# Mutations in a minibinder designed against 50S ribosomal protein L33

The target is 50S ribosomal protein L33 from the Parcubacteria group.

Target sequence: MKISELPTGQCSVILAFTNGEKRRVSGKITEKRGIKYLIARQSPKKSFGPGTQVLWNRNETKKGGTK

Starting binder sequence: SAKELQRRFFNLINKLSKSQRRKLKYILEKHGGDMMKLSDVAYDVKTKSKSKKQRKAADKLLNIFKEYGHDQIESLLKKFFKSQ

Structure prediction before any mutation:
């Protein structure tokens, strides 16, 4: 699963990186120019791109957001 | 296919202007390779550059930024600028 597959809005996710590192990130899935980013709430504050791998997510999924 | 991605990525970065490459390097060094900021640079080139070569390269870079993870893009950029 990738960030691009998550609904917009607040989320808490575990990101997986190619070096084997895993990181819990809380933040907001935001869409800019049709591209989804995760903007991390906490330090370091930065955006992760749509191709970043997600192992687990606890998003608040809005009703009717699935097609 | 990691070698192909790196070769393709480097080829695309080399098509950008020196100024455009410096902007990417700055974001890598100052902002930890923030993906939204990196994508903003490429989008600006795609939409505003007078060079068709630069616009096409930026478009393809945006597609790579969409497809691959933050750590992969950061690693590719670090490798590119280290080899300069």
């Amino acid at each position: 699963m990738k960030i691009s597959e998550l609904p917009t809005g607040q989320c808490s996710v575990i990101l997986a990186f190619t070096n084997g590192e895993k990181r819990r990130v809380s933040g907001k899935i935001t869409e800019k120019r049709g591209i989804k980013y995760l903007i991390a709430r906490q330090s370091p504050k930065k955006s992760f791109g749509p191709g970043t791998q997600v192992l687990w997510n606890r998003n608040e999924t809005k009703k009717g957001g699935t097609k | 296919s990691a070698k192909e991605l790196q070769r393709r990525f480097f080829n695309l970065i080399n098509k950008l202007s020196k100024s455009q490459r410096r902007k990417l390097k700055y974001i890598l060094e100052k902002h930890g390779g923030d993906m939204m900021k990196l994508s903003d640079v490429a989008y600006d080139v795609k939409t505003k550059s007078k060079s068709k070569k630069q616009r096409k390269a930026a478009d393809k870079l945006l597609n790579i930024f969409k497809e691959y993870g933050h750590d992969q893009i950061e690693s590719l950029l670090k490798k590119f600028f280290k080899s300069q």

Every structure and every statement about binding here comes from computational prediction, not from measurement.

## Round 1: Met36→His

The Met36→His form of the binder is predicted to grip the target less tightly than its parent, the starting design. In the parent, Met36 of helix 3 lies against target Lys32, Tyr37 and Ile39, and its backbone hydrogen-bonds to target Ser47. The mutant cannot be placed reliably on the target, so its contacts are unknown. A rigid, polar ring may fit this surface less well than flexible methionine. Met36 is retained.

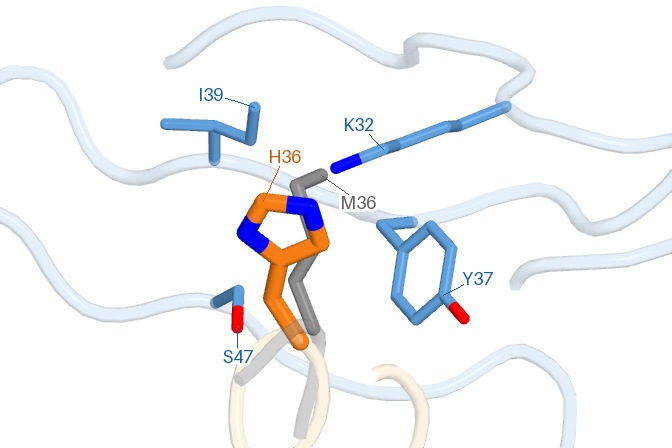
Met36→His near target Lys32, Tyr37, Ile39 and Ser47, with the old side chain in gray, the new one in orange and target residues in blue. The close-ups each come from a single predicted structure, whose polar contacts are dashed; the text follows the consensus of the predictions, so the two can differ.

## Round 2: Met36→Gln

Met36→Gln leaves the design about as good a binder in the prediction. Glutamine keeps the packing against target Lys32 and Tyr37 and the backbone hydrogen bond to target Ser47, but loses target Ile39. Because glutamine is polar yet resembles methionine in length and flexibility, shape may matter more here than hydrophobicity alone. The parent is unchanged.

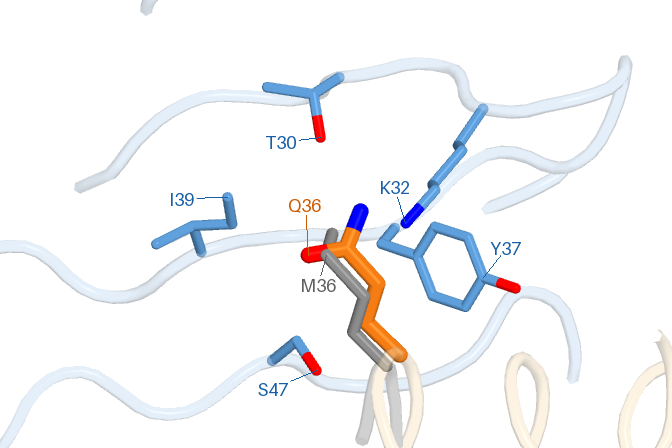
Met36→Gln beside target Thr30, Lys32, Tyr37, Ile39 and Ser47.

## Round 3: Arg22→Lys

Predicted affinity following Arg22→Lys turns out essentially unchanged. Neither side chain at this position in binder helix 2 makes a lasting contact with the target, and the exchange preserves the positive charge. The mutation is not carried forward.

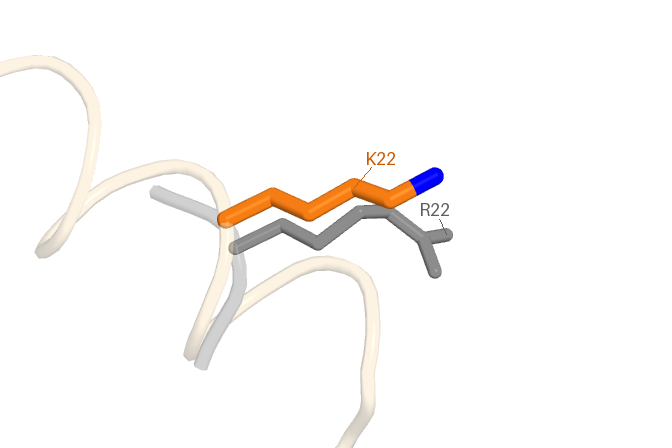
Arg22→Lys, with no target residue near enough to be drawn.

## Round 4: Asp34→Ser + Asp71→Ser

With Asp34→Ser + Asp71→Ser, the binder is expected to grip the target far less tightly. Binder Asp34, in the loop before helix 3, rests against target Lys46 and Ser47 and hydrogen-bonds to the backbone and side chain of that serine. Binder Asp71, in helix 5, similarly contacts target Phe17 and Thr18 and bonds to the threonine's backbone and side chain.

The mutant yields no dependable bound structure. Serine is shorter than aspartate and uncharged, so it plausibly cannot reproduce these bonds, but this round does not separate the mutations. Both are discarded.

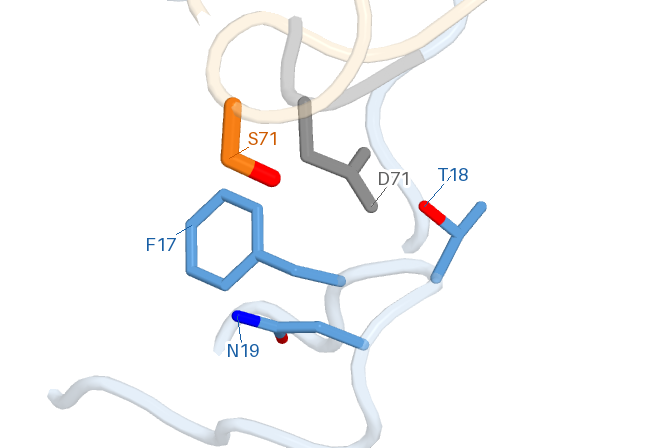
Asp71→Ser beside target Phe17, Thr18 and Asn19.

## Round 5: Gly69→Tyr

Gly69→Tyr yields a binder of about equal modelled strength. Gly69, in the loop between binder helices 4 and 5, only grazes target Gly51 and Thr52. Tyrosine spreads across target Ala16, Phe17, Thr18 and Gln53, while the backbone of binder Glu67 loses its hydrogen bond to target Lys2. The added packing brings no net gain, and the parent stays.

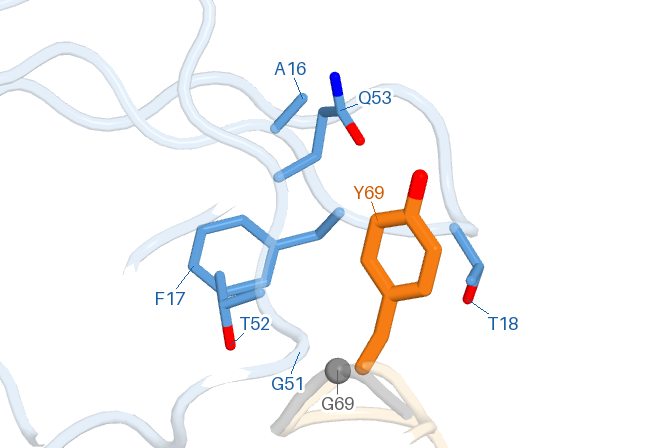
Gly69→Tyr among target Ala16, Phe17, Thr18, Gly51, Thr52 and Gln53.

## Round 6: Met36→Trp

Computed affinity following Met36→Trp is lower. Tryptophan retains the contacts with target Lys32, Tyr37, Ile39 and Ser47 and also reaches target Thr30, so the contacts alone do not explain the decline. Taken with histidine and glutamine, the result suggests that this site accommodates a flexible chain more readily than a ring. The mutation is dropped.

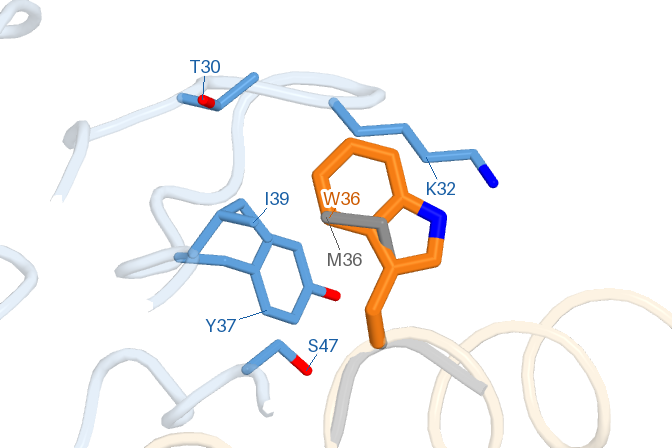
Met36→Trp beside target Thr30, Lys32, Tyr37, Ile39 and Ser47.

## Round 7: Ala2→Lys

The Ala2→Lys form is predicted to hold the target about as tightly as the parent. This position lies at the start of binder helix 1 and has no persistent contact with the target before or after the mutation, which is consistent with the added charge having little effect. The binder keeps Ala2.

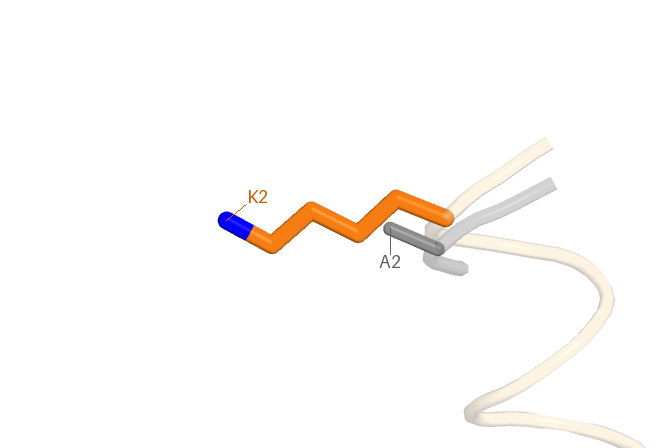
Binder Ala2→Lys, with no target residue close enough to appear.

## Round 8: Asp40→Pro

Asp40→Pro leaves the design a weaker binder in the prediction. Asp40 of binder helix 3 forms salt bridges with target Lys32 and Arg33. The mutant's position on the target is uncertain, but proline has no charge to pair with these residues. It also lacks the backbone amide hydrogen that supports a helix, so lost attraction and local distortion may both contribute. Asp40 is retained.

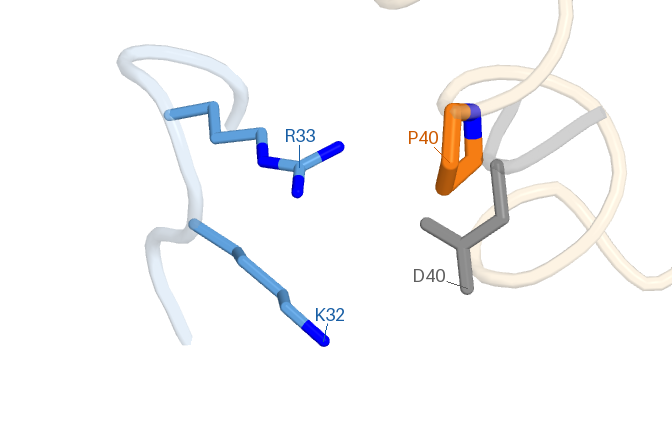
Asp40→Pro opposite target Lys32 and Arg33.

## Round 9: Gly69→Asp

Predicted affinity following Gly69→Asp turns out higher. Where glycine only skims the surface, aspartate lies against target Phe17 and Thr52 and hydrogen-bonds to the backbone and side chain of target Thr18. Its neighbours also adjust. Binder His70 gains packing against target Phe17 but gives up hydrogen bonds to target Lys46 and Thr52, and binder Glu67 loses its backbone bond to target Lys2.

Tyrosine at this position adds packing without benefit, so the gain probably comes from the polar bonds to target Thr18. The Gly69→Asp design becomes the parent.

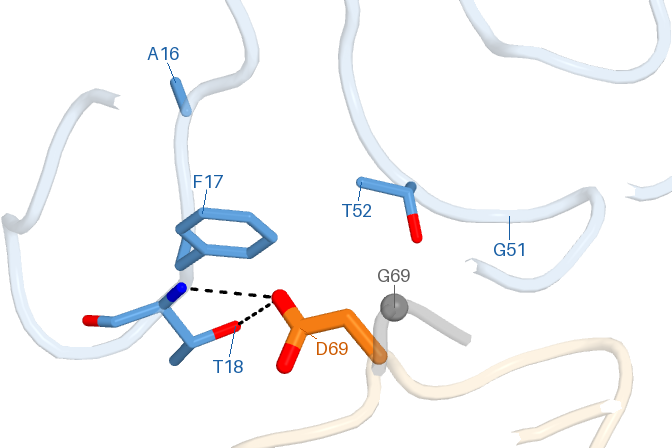
Gly69→Asp among target Ala16, Phe17, Thr18, Gly51 and Thr52.

## Round 10: Asp69→Glu + Gln72→Gly

The Asp69→Glu + Gln72→Gly form is modelled as gripping the target less tightly than the new parent. Binder Glu69, longer by a methylene group, touches target Thr18 but loses aspartate's hydrogen bonds to it, along with the packing against target Phe17 and Thr52. In helix 5, the parent's Gln72 packs against and hydrogen-bonds to target Thr18, which glycine scarcely reaches.

New contacts from binder Gly32 to target Lys46, and from binder Asp71 to target Phe17 and Thr18, do not compensate. The lost bonds to target Thr18 are a likely cause, although either mutation could be responsible. Neither is kept.

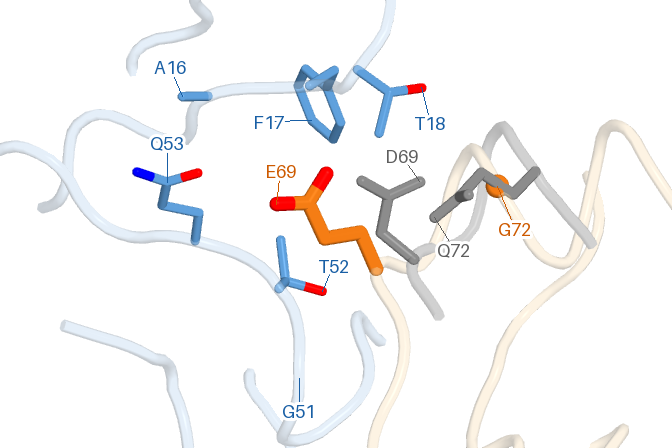
Asp69→Glu + Gln72→Gly near target Ala16, Phe17, Thr18, Gly51, Thr52 and Gln53.

## Round 11: Asp34→Ser

Asp34→Ser leaves a binder that is predicted to be much weaker. The parent's aspartate contacts target Lys46 and hydrogen-bonds to the backbone and side chain of target Ser47, whereas the mutant has no trustworthy bound arrangement. A short hydroxyl side chain appears unable to replace the carboxylate. This mutation could therefore account for much of the loss in round 4, though that does not show Asp71→Ser to be harmless. Asp34 stays.

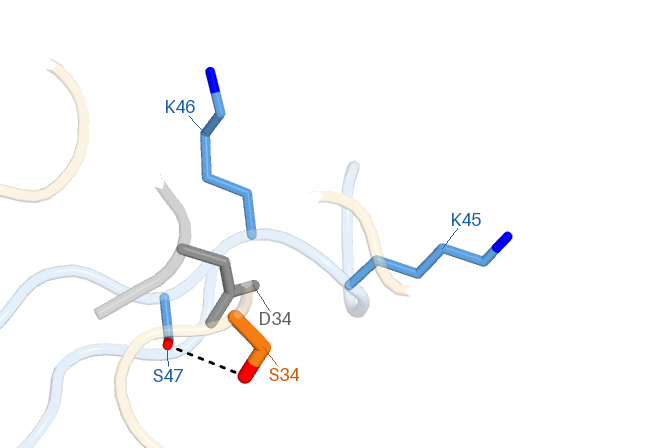
Asp34→Ser beside target Lys45, Lys46 and Ser47.

## Round 12: Asp40→Val

Computed affinity following Asp40→Val is far lower. The salt bridges to target Lys32 and Arg33 disappear, and valine makes only glancing contact with the arginine. Valine and proline both remove the negative charge facing this basic patch, which is the simplest shared explanation, although neither is a good helix former. The parent is unchanged.

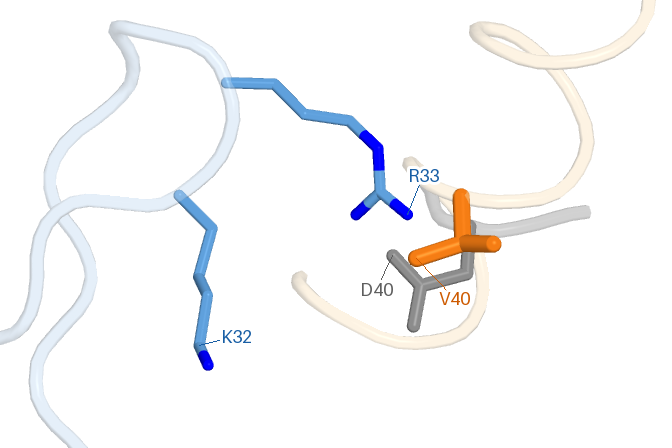
Asp40→Val opposite target Lys32 and Arg33.

## Round 13: Met36→Val

The Met36→Val form is expected to grip the target far less tightly. Valine contacts target Tyr37 and Ser47 and keeps the backbone hydrogen bond, but no longer reaches target Lys32 or Ile39. Binder Met35 loses its backbone-to-backbone bond with target Ser47, and binder Asp69 loses its bond to the side chain of target Thr18. Binder Asp71 replaces binder His70 against target Phe17.

Since glutamine gives up target Ile39 without penalty, the likelier causes are the lost reach to target Lys32 and the wider shift around a short, branched residue. Met36 is retained.

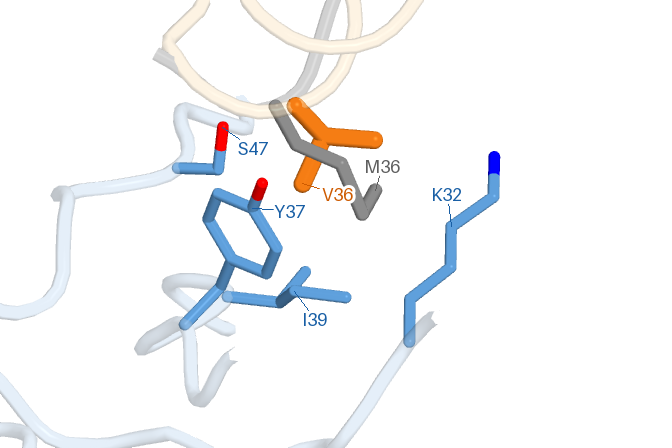
Met36→Val beside target Lys32, Tyr37, Ile39 and Ser47.

## Round 14: Met36→Ala + His70→Pro

Met36→Ala + His70→Pro makes the design a much weaker binder in the prediction. No reliable complex emerges, so any explanation rests on the parent's contacts. Alanine removes most of the side chain that meets target Lys32, Tyr37 and Ile39. Proline replaces the histidine that lies against target Phe17 and Phe48, and may alter the start of binder helix 5. The effects cannot be separated, and both mutations are dropped.

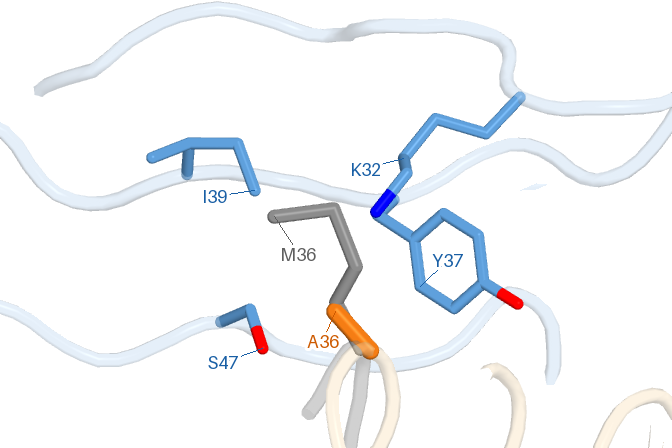
Met36→Ala beside target Lys32, Tyr37, Ile39 and Ser47.

## Round 15: Lys15→Ile + Asp71→Glu

Modelled affinity following Lys15→Ile + Asp71→Glu turns out higher. Position 15 in binder helix 1 has no sustained target contact with either side chain. In this parent, binder Asp71 touches target Asn19 and hydrogen-bonds to its backbone. The longer glutamate bonds to that asparagine's side chain instead and adds packing against target Phe17, although it also approaches the like charge of target Glu21.

The contacts point to Glu71, but an indirect contribution from Ile15 cannot be excluded. Both mutations pass into the new parent.

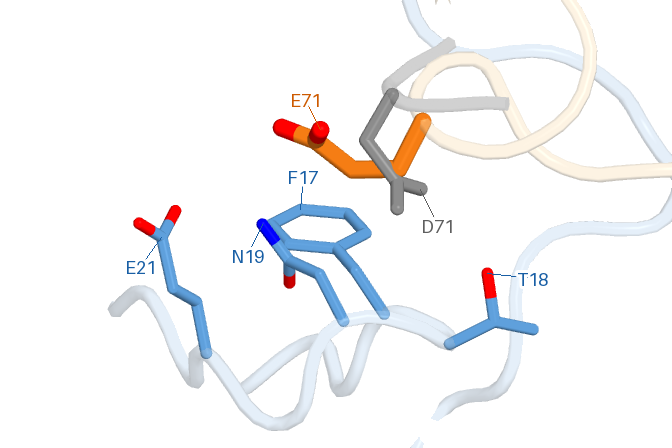
Asp71→Glu near target Phe17, Thr18, Asn19 and Glu21.

## Round 16: Gln72→Met

The Gln72→Met form is predicted to grip the target more tightly. In this parent, binder Gln72 simply rests against target Thr18. Methionine keeps that packing, and its backbone now hydrogen-bonds to the threonine. Elsewhere, binder Asp44 gains a salt bridge with target Arg33 and binder Asp69 adds packing against target Thr18, while binder Asp34 loses packing against target Ser47 but stays hydrogen-bonded to it.

The new bonds do not involve the methionine side chain, so it may act by subtly reseating the binder. The mutation is kept.

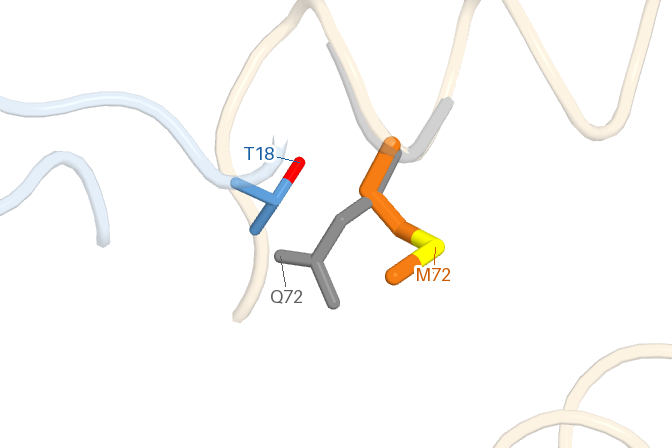
Gln72→Met beside target Thr18.

## Lys15→Ile + Gly69→Asp + Asp71→Glu + Gln72→Met

The best design overall comes from round 16 and carries these four mutations. It is predicted to bind far more strongly than the starting design, and its interface is modelled with confidence.

Final binder sequence: SAKELQRRFFNLINILSKSQRRKLKYILEKHGGDMMKLSDVAYDVKTKSKSKKQRKAADKLLNIFKEYDHEMIESLLKKFFKSQ

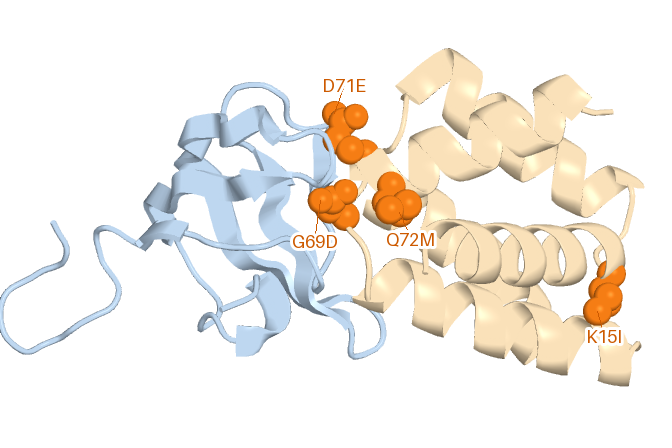
The whole final complex, with the target in pale blue, the binder in pale orange and the side chains that differ from the start as orange spheres.

## What the predictions favor against this target

Around binder helix 3, the predictions favor aspartate at position 34 to hydrogen-bond with target Ser47, and aspartate at position 40 to pair with target Lys32 and Arg33. Binder position 36 suits a long, flexible side chain, methionine or glutamine, that reaches target Lys32 and Tyr37. Binder Met35, Ser39, Tyr43 and Asp44, together with Leu62 and Lys66 in helix 4, also contact the target, but their preferences are untested.

Around binder helix 5, the predictions favor close engagement of target Phe17, Thr18 and Asn19. Aspartate at binder position 69 supplies hydrogen bonds to the threonine, and methionine at position 72 packs against it. Binder His70 and Glu71 both meet the phenylalanine, and Glu71 bonds to the asparagine, though neither position is tested alone.

The changes to avoid in the binder are serine at position 34, rings or a short branched side chain at position 36, and valine or proline in place of the charge at position 40. Glu69 combined with Gly72 and Ala36 combined with Pro70 are also disfavored. Extra contact alone, as with Tyr69 or Trp36, does not raise predicted affinity. This target appears to reward side chains whose length, shape and polarity match particular partners on its surface.